# Editing a Minibinder Against an N-Acetyltransferase Family Protein

The target is an N-acetyltransferase family protein from Bacteroidota.

Target sequence: MRLEFKFATPEDLEQITCTYNAAIALGGITADTTAQSVNSRLIWYNQHIESQLPVWTIYCNKNYCGWMSLSAFYGRPAYLGCKEVSIYLNPEFYNQGIGTHALLELIKYAQAHNLHTLLAFIFSKNLNSIHLFAKLGFKPWGVLPEIADVKNYFENLEIWGLKL

Starting binder sequence: MREEKINLIKQQIEIVERAMNADEEEREKLWREFMRLAVKLGKLLEDEEEQDEFGSLALAAAKAIYKHDVEALKEKREKLKEILEEVESQ

Folding the sequences together gives this model.
Amino acid sequence: MRLEFKFATPEDLEQITCTYNAAIALGGITADTTAQSVNSRLIWYNQHIESQLPVWTIYCNKNYCGWMSLSAFYGRPAYLGCKEVSIYLNPEFYNQGIGTHALLELIKYAQAHNLHTLLAFIFSKNLNSIHLFAKLGFKPWGVLPEIADVKNYFENLEIWGLKL
Amino acid sequence: MREEKINLIKQQIEIVERAMNADEEEREKLWREFMRLAVKLGKLLEDEEEQDEFGSLALAAAKAIYKHDVEALKEKREKLKEILEEVESQ
């Protein structure tokens, strides 16, 4: 298995949108509850350009498998060394070690750019993501109980942190 | 709002025209500026279907700028001019 991590370009936005919408359709992964439009994702991508925070595409044996990103946390000056991690794989690539290698690459980037803290915001029932982040040394730092209305129930948001 | 839309679309057309003869470094700046204008324009649209159509056109144009696909750039320029005429006639 050969993995490649490339900074996203305009050519990637449709694939990124499709991966995100697949996660929405599965449920229990992201706080968005309806499929996102190309325009919504164009706005999201432009925010990364303006903040100079990366979005990567992930390739497995030259096939696109998903994306990952670093986003601002909370937006206040004291938090600038702290970033939020997101990682999304197309479902056919789950449980193949791809997320582990991707997150390792992201951690390497964060260390090289003098970030001191990474955060992941994970629904309590998203056990696959919890397992992935825990495996990479993230620790549970907090729980926001029943803060997410996911249609059929209220979901907890867990805050997982890694000091770099 | 109408004058704002017209100004944004005119700027997008200008960017597409400049991109046809731009080097790689300039095209990196141009597709980013094009996308920023597209986000501003999308905020002025009230109809979700219109927003999606405009977003799709904007992404196609940004891809053409990035790849230096001059034929696609000519097509997107003409499409933007059609949209401009429609807005001007409102």

All structures and changes in binding described here are predicted, not measured.

## Trial 1: D52E

With D52E, the binder may well bind the target far more avidly, by prediction. Asp52, in binder helix 3, hydrogen-bonds to Ser37 in a target loop, and Glu52 keeps that bond. The contacts alone do not explain the gain, although the extra methylene may let the carboxylate approach at a better angle. D52E enters the parent sequence, the best design so far, on which each new edit is made.

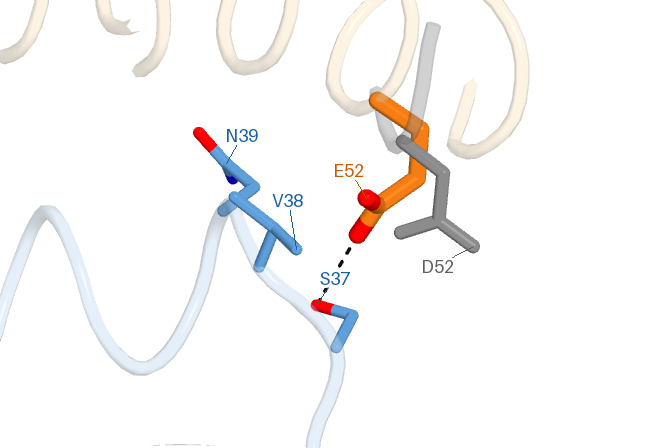
D52E beside target Ser37, Val38 and Asn39, with the old side chain in gray, the new one in orange and target residues in blue. The close-ups each come from a single predicted structure, whose polar contacts are dashed; a bond that most other predictions lack is treated as absent in the text.

## Trial 2: L59E

Modelling L59E suggests much poorer binding to the target. Leu59, in binder helix 3, rests against Pro10, Leu13 and Glu14 of a target helix. With glutamate here, the complex cannot be modelled reliably. A charged group is probably a poor substitute for leucine on this largely nonpolar patch, and the parent sequence keeps Leu59.

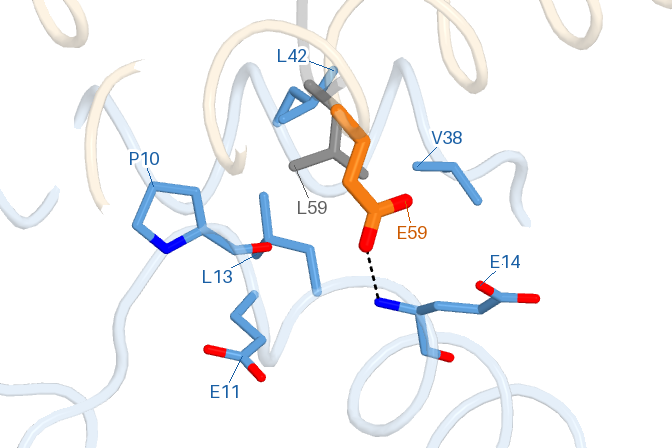
L59E with target Pro10, Leu13, Glu14 and Val38.

## Trial 3: K67E

What K67E does to predicted binding is weaken it greatly. Lys67, farther along binder helix 3, lies against target Glu11 and forms a salt bridge with it. The variant has no dependable bound arrangement, plausibly because the charge reversal turns attraction into repulsion. Lys67 stays.

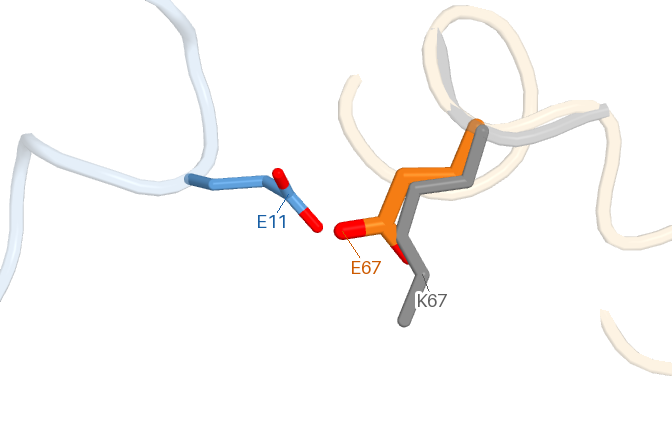
K67E near target Glu11, with the variant laid onto the parent's pose.

## Trial 4: Q51E

On this prediction, Q51E would make binding much weaker. Gln51, in binder helix 3, only grazes target Asn39, whereas Glu51 hydrogen-bonds to it. Binder Arg36 also gains a salt bridge with target Glu50, but binder Glu52 loses its bond to target Ser37. That loss may outweigh both additions, so new polar contacts need not mean a better interface. The edit is dropped.

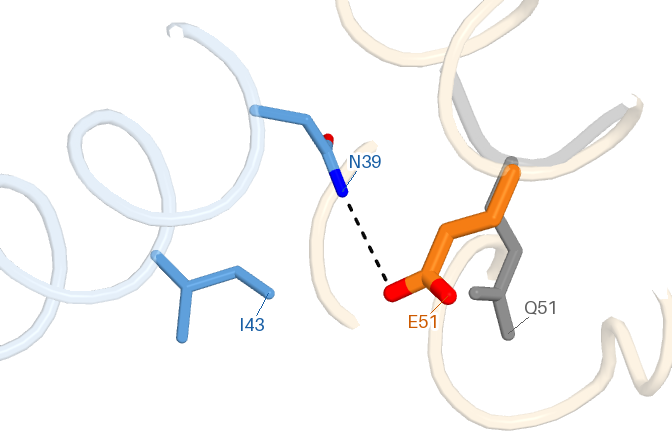
Q51E with target Asn39 and Ile43.

## Trial 5: E52Y

With E52Y, the binder is expected to bind the target far less avidly. Binder Glu52 hydrogen-bonds to target Ser37, but with tyrosine in its place the binder's position becomes uncertain. Tyrosine can form hydrogen bonds too, yet its bulky, neutral ring probably cannot reproduce the fit of a flexible carboxylate. Glu52 remains.

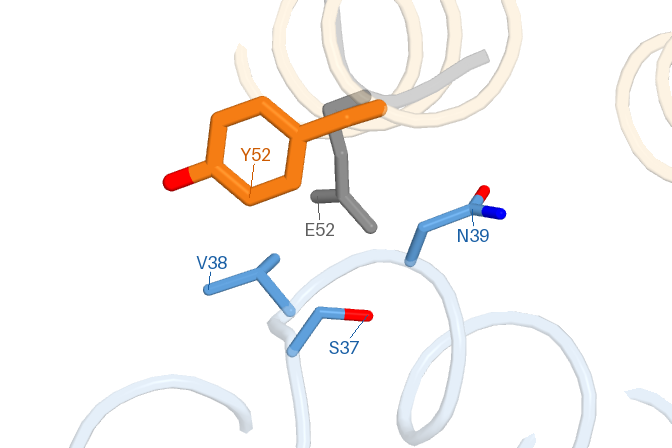
E52Y with target Ser37, Val38 and Asn39.

## Trial 6: L59R

Modelling L59R suggests a large loss of binding. The variant gives up binder Leu59's fit against target Pro10, Leu13 and Glu14, and no trustworthy complex emerges. Arginine could in principle pair with Glu14, but its failure alongside glutamate's implies that nonpolar character matters more here than the sign of the charge. The parent sequence is unchanged.

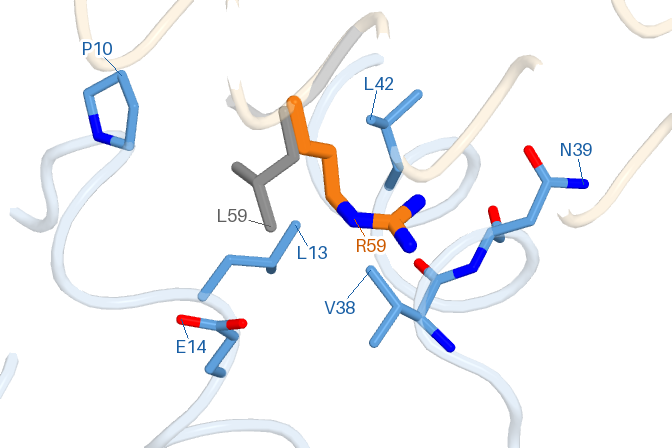
L59R near target Pro10, Leu13, Glu14 and Val38, with the variant laid onto the parent's pose.

## Trial 7: S56I

What S56I does to computed binding is strengthen it. Ser56, in binder helix 3, has no consistent contact with the target, while Ile56 reaches target Val38, at the start of a helix. Binder Leu59 and Glu52 now touch Val38 as well, and Glu52 gains a hydrogen bond to its backbone. Isoleucine seems to complete a hydrophobic cluster around this valine, more than offsetting the loss of the salt bridge between binder Lys67 and target Glu11. S56I joins D52E in the parent sequence.

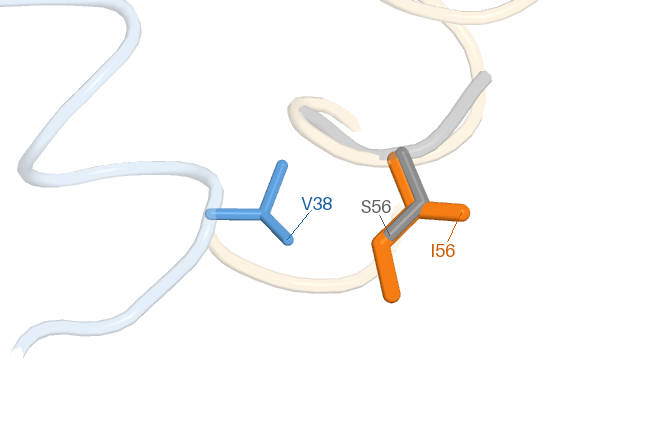
S56I with target Val38.

## Trial 8: Y66N

On this prediction, Y66N would make binding weaker. Tyr66, in binder helix 3, lies across target Thr9, Pro10 and Glu11. Asn66 touches only Glu11, though it adds a hydrogen bond there. Elsewhere, binder Trp31 loses contact with target Ile49, and binder Glu52 loses its bond to target Ser37. The ring's broad surface appears to seat the binder better than a small amide does, and Tyr66 is retained.

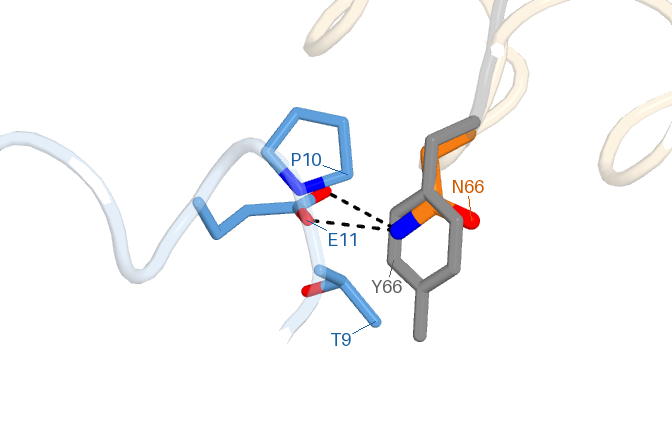
Y66N with target Thr9, Pro10 and Glu11.

## Trial 9: Y66R

With Y66R, the modelled binder may well bind the target far less avidly. The contacts of binder Tyr66 with target Thr9, Pro10 and Glu11 give way to a complex too uncertain to interpret. Arginine offers a charge complementary to Glu11, but like asparagine it lacks an aromatic ring, which probably suits the proline surface better. The edit is discarded.

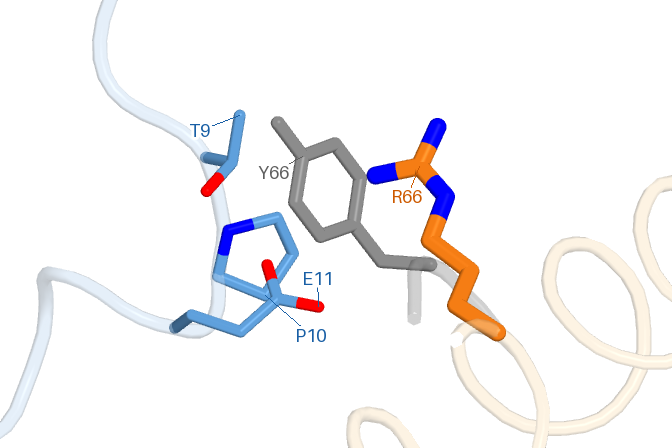
Y66R with target Thr9, Pro10 and Glu11.

## Trial 10: K67E

Modelling K67E, now in the presence of Ile56, suggests much poorer binding to the target. In this parent sequence, binder Lys67 touches target Glu11 without a salt bridge, yet the variant again cannot be placed with confidence. The penalty therefore seems to involve more than a lost ion pair, most likely the approach of like charges. Lys67 is kept.

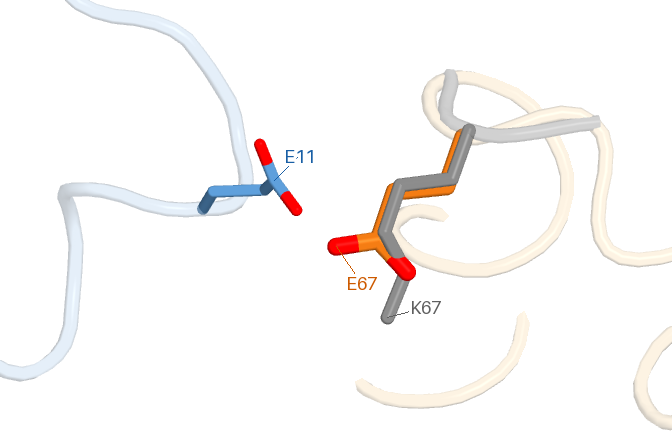
K67E near target Glu11, with the variant superimposed on the parent's pose.

## Trial 11: E52D

What E52D does to predicted binding is weaken it sharply. Binder Glu52 now fits against target Ser37 and Val38, hydrogen-bonding to Ser37 and to the backbone of Val38 and Asn39. Asp52 keeps only the Ser37 bond. The first backbone NH groups of a helix lack partners within it and welcome a carboxylate, and aspartate is apparently too short to reach them. Glu52 stays, in agreement with trial 1.

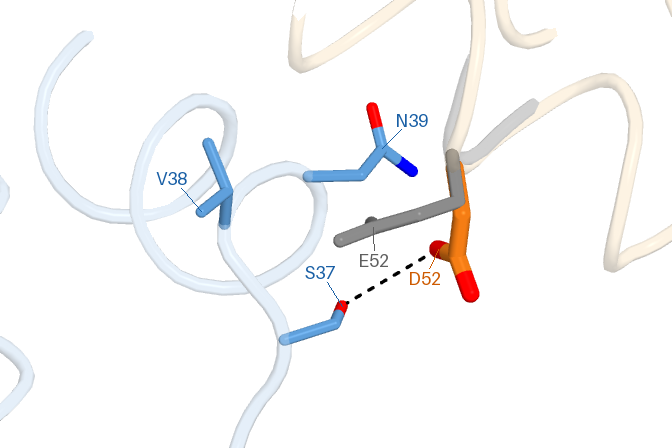
E52D with target Ser37, Val38 and Asn39.

## Trial 12: E52N

On this prediction, E52N would make binding far weaker. Of binder Glu52's contacts with target Ser37, Val38 and Asn39, asparagine retains only the bond to the Asn39 backbone. Binder Lys67 regains its salt bridge with target Glu11, but this does not compensate. Taken together, the variants at position 52 suggest a need for glutamate's combination of reach and charge. The parent sequence stands.

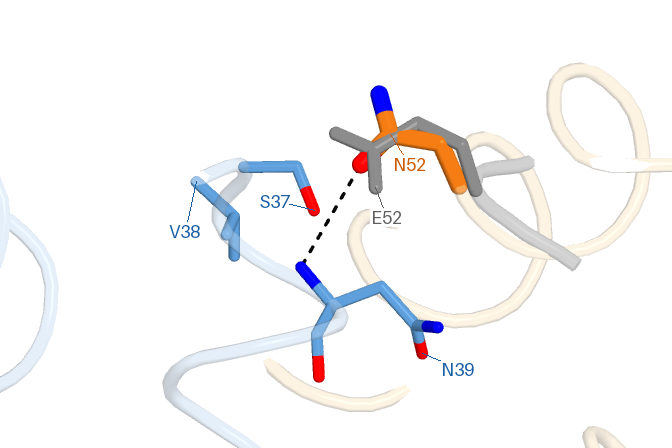
E52N with target Ser37, Val38 and Asn39.

## Trial 13: L59K

With L59K, the binder is expected to bind the target much less avidly. Binder Leu59 spans two target helices, touching Pro10, Leu13 and Glu14 on one and Val38 on the other. Lysine leaves the model without a convincing binding mode. As with glutamate and arginine, the likely cost is a charge in a site suited to hydrocarbon. Leu59 is retained.

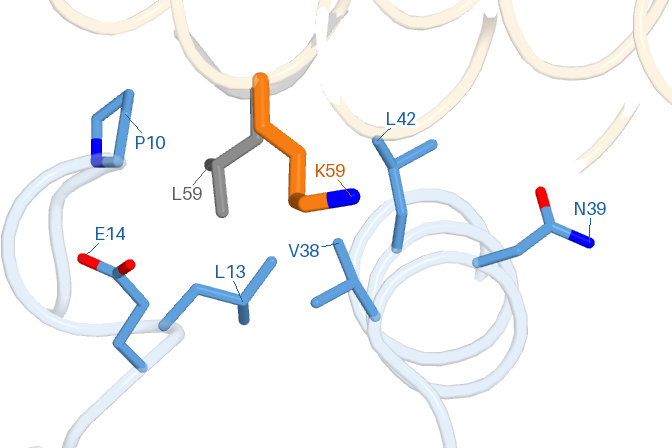
L59K near target Pro10, Leu13, Glu14 and Val38, with the variant laid onto the parent's pose.

## Trial 14: M35I

Modelling M35I suggests better binding to the target. Met35, in binder helix 2, contacts Leu42 and Tyr45 on the target helix that begins at Val38. Ile35 keeps both and adds target Ile49, which binder Trp31 ceases to touch. The branched, less flexible side chain may fit this hydrophobic face more snugly. M35I is carried into the parent sequence.

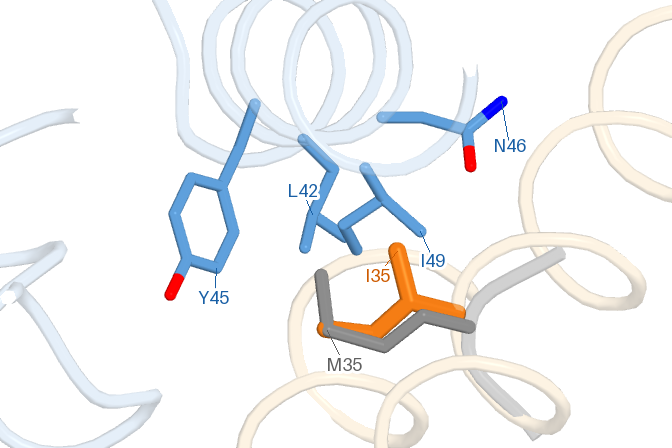
M35I with target Leu42, Tyr45, Asn46 and Ile49.

## Trial 15: K67E

What K67E does to computed binding, with Ile35 in place, is weaken it greatly. Binder Lys67 only brushes target Glu11 in this parent sequence, but Glu67 lies against it, bringing the negative charges close together. Binder Leu59 loses contact with target Pro10, and binder Lys63 with Glu11, consistent with repulsion unsettling this end of the interface. Even a marginal position can constrain charge. Lys67 remains.

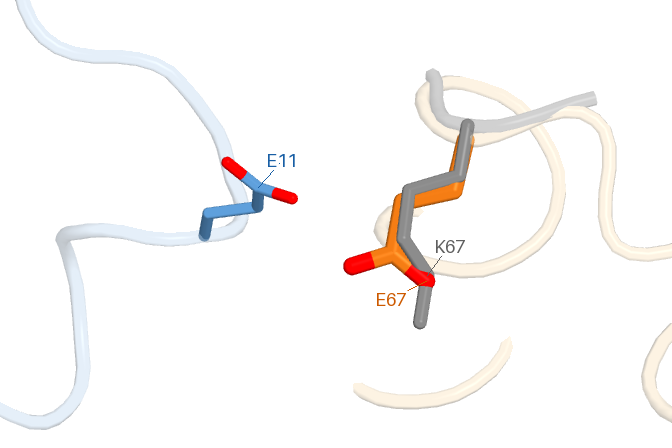
K67E with target Glu11.

## Trial 16: S89A

On this prediction, S89A would make binding essentially no different. Position 89 lies in binder helix 4, near the C terminus, and neither serine nor alanine makes a lasting contact with the target. Removing the hydroxyl presumably goes unnoticed at the interface, and the edit is not adopted.

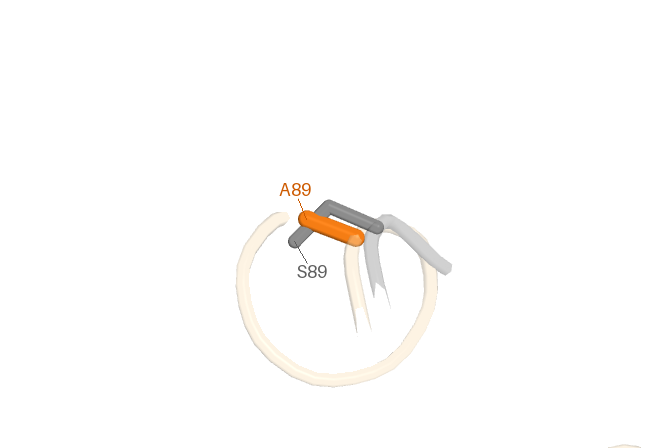
S89A, with no target residue close enough to be drawn.

## Trial 17: M1S

With M1S, the binder is predicted to bind the target much as before. Neither Met1 nor Ser1, in the binder's N-terminal loop, engages the target consistently, which probably explains why the smaller, polar side chain matters so little. The parent sequence keeps Met1.

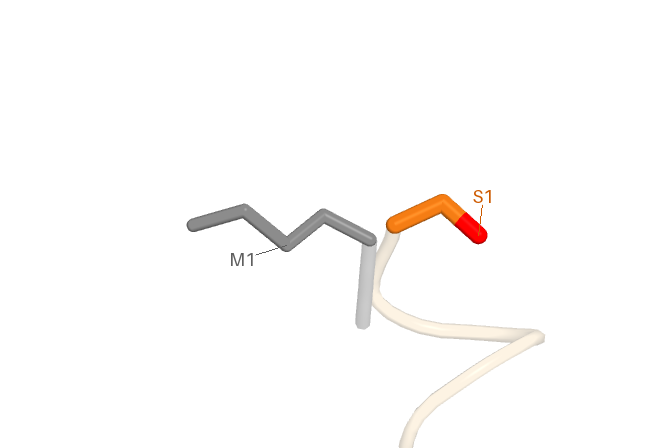
M1S, with no target residue near enough to be shown.

## What the target wants from a binder

The best design carries M35I/D52E/S56I. It is predicted to bind far better than the starting design, through a confidently modelled interface.

Final binder sequence: MREEKINLIKQQIEIVERAMNADEEEREKLWREFIRLAVKLGKLLEDEEEQEEFGILALAAAKAIYKHDVEALKEKREKLKEILEEVESQ

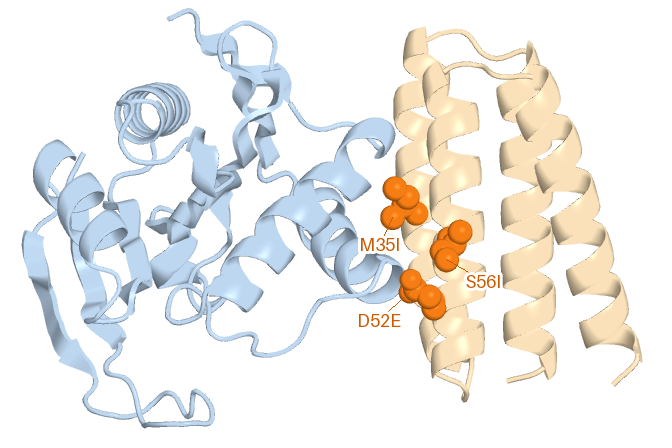
The whole final complex, with the target in pale blue, the binder in pale orange and the side chains that differ from the start as orange spheres.

The predictions favor nonpolar side chains over the target's exposed hydrophobic surface. From binder helix 3, Ile56 covers target Val38, Leu59 links that valine to Pro10 and Leu13, and aromatic Tyr66 lies across Thr9, Pro10 and Glu11. From binder helix 2, branched Ile35 meets target Leu42, Tyr45 and Ile49.

The favored polar anchor is binder Glu52, an acid long enough to reach both target Ser37 and the backbone of Val38 and Asn39.

Other binder residues contribute contacts but are untested by edits. Trp31 touches target Pro10 and Tyr45, Arg32 touches Ile49, Val39 meets Ile43 and Asn46, Ala62 meets Pro10, and Lys63 forms a salt bridge with Glu14.

The predictions disfavor a charge at binder position 59, a shorter or bulky neutral residue at 52, and asparagine or arginine in place of the ring at 66. They also disfavor glutamate at 67, which faces target Glu11, and at 51, where it appears to disturb the neighboring anchor.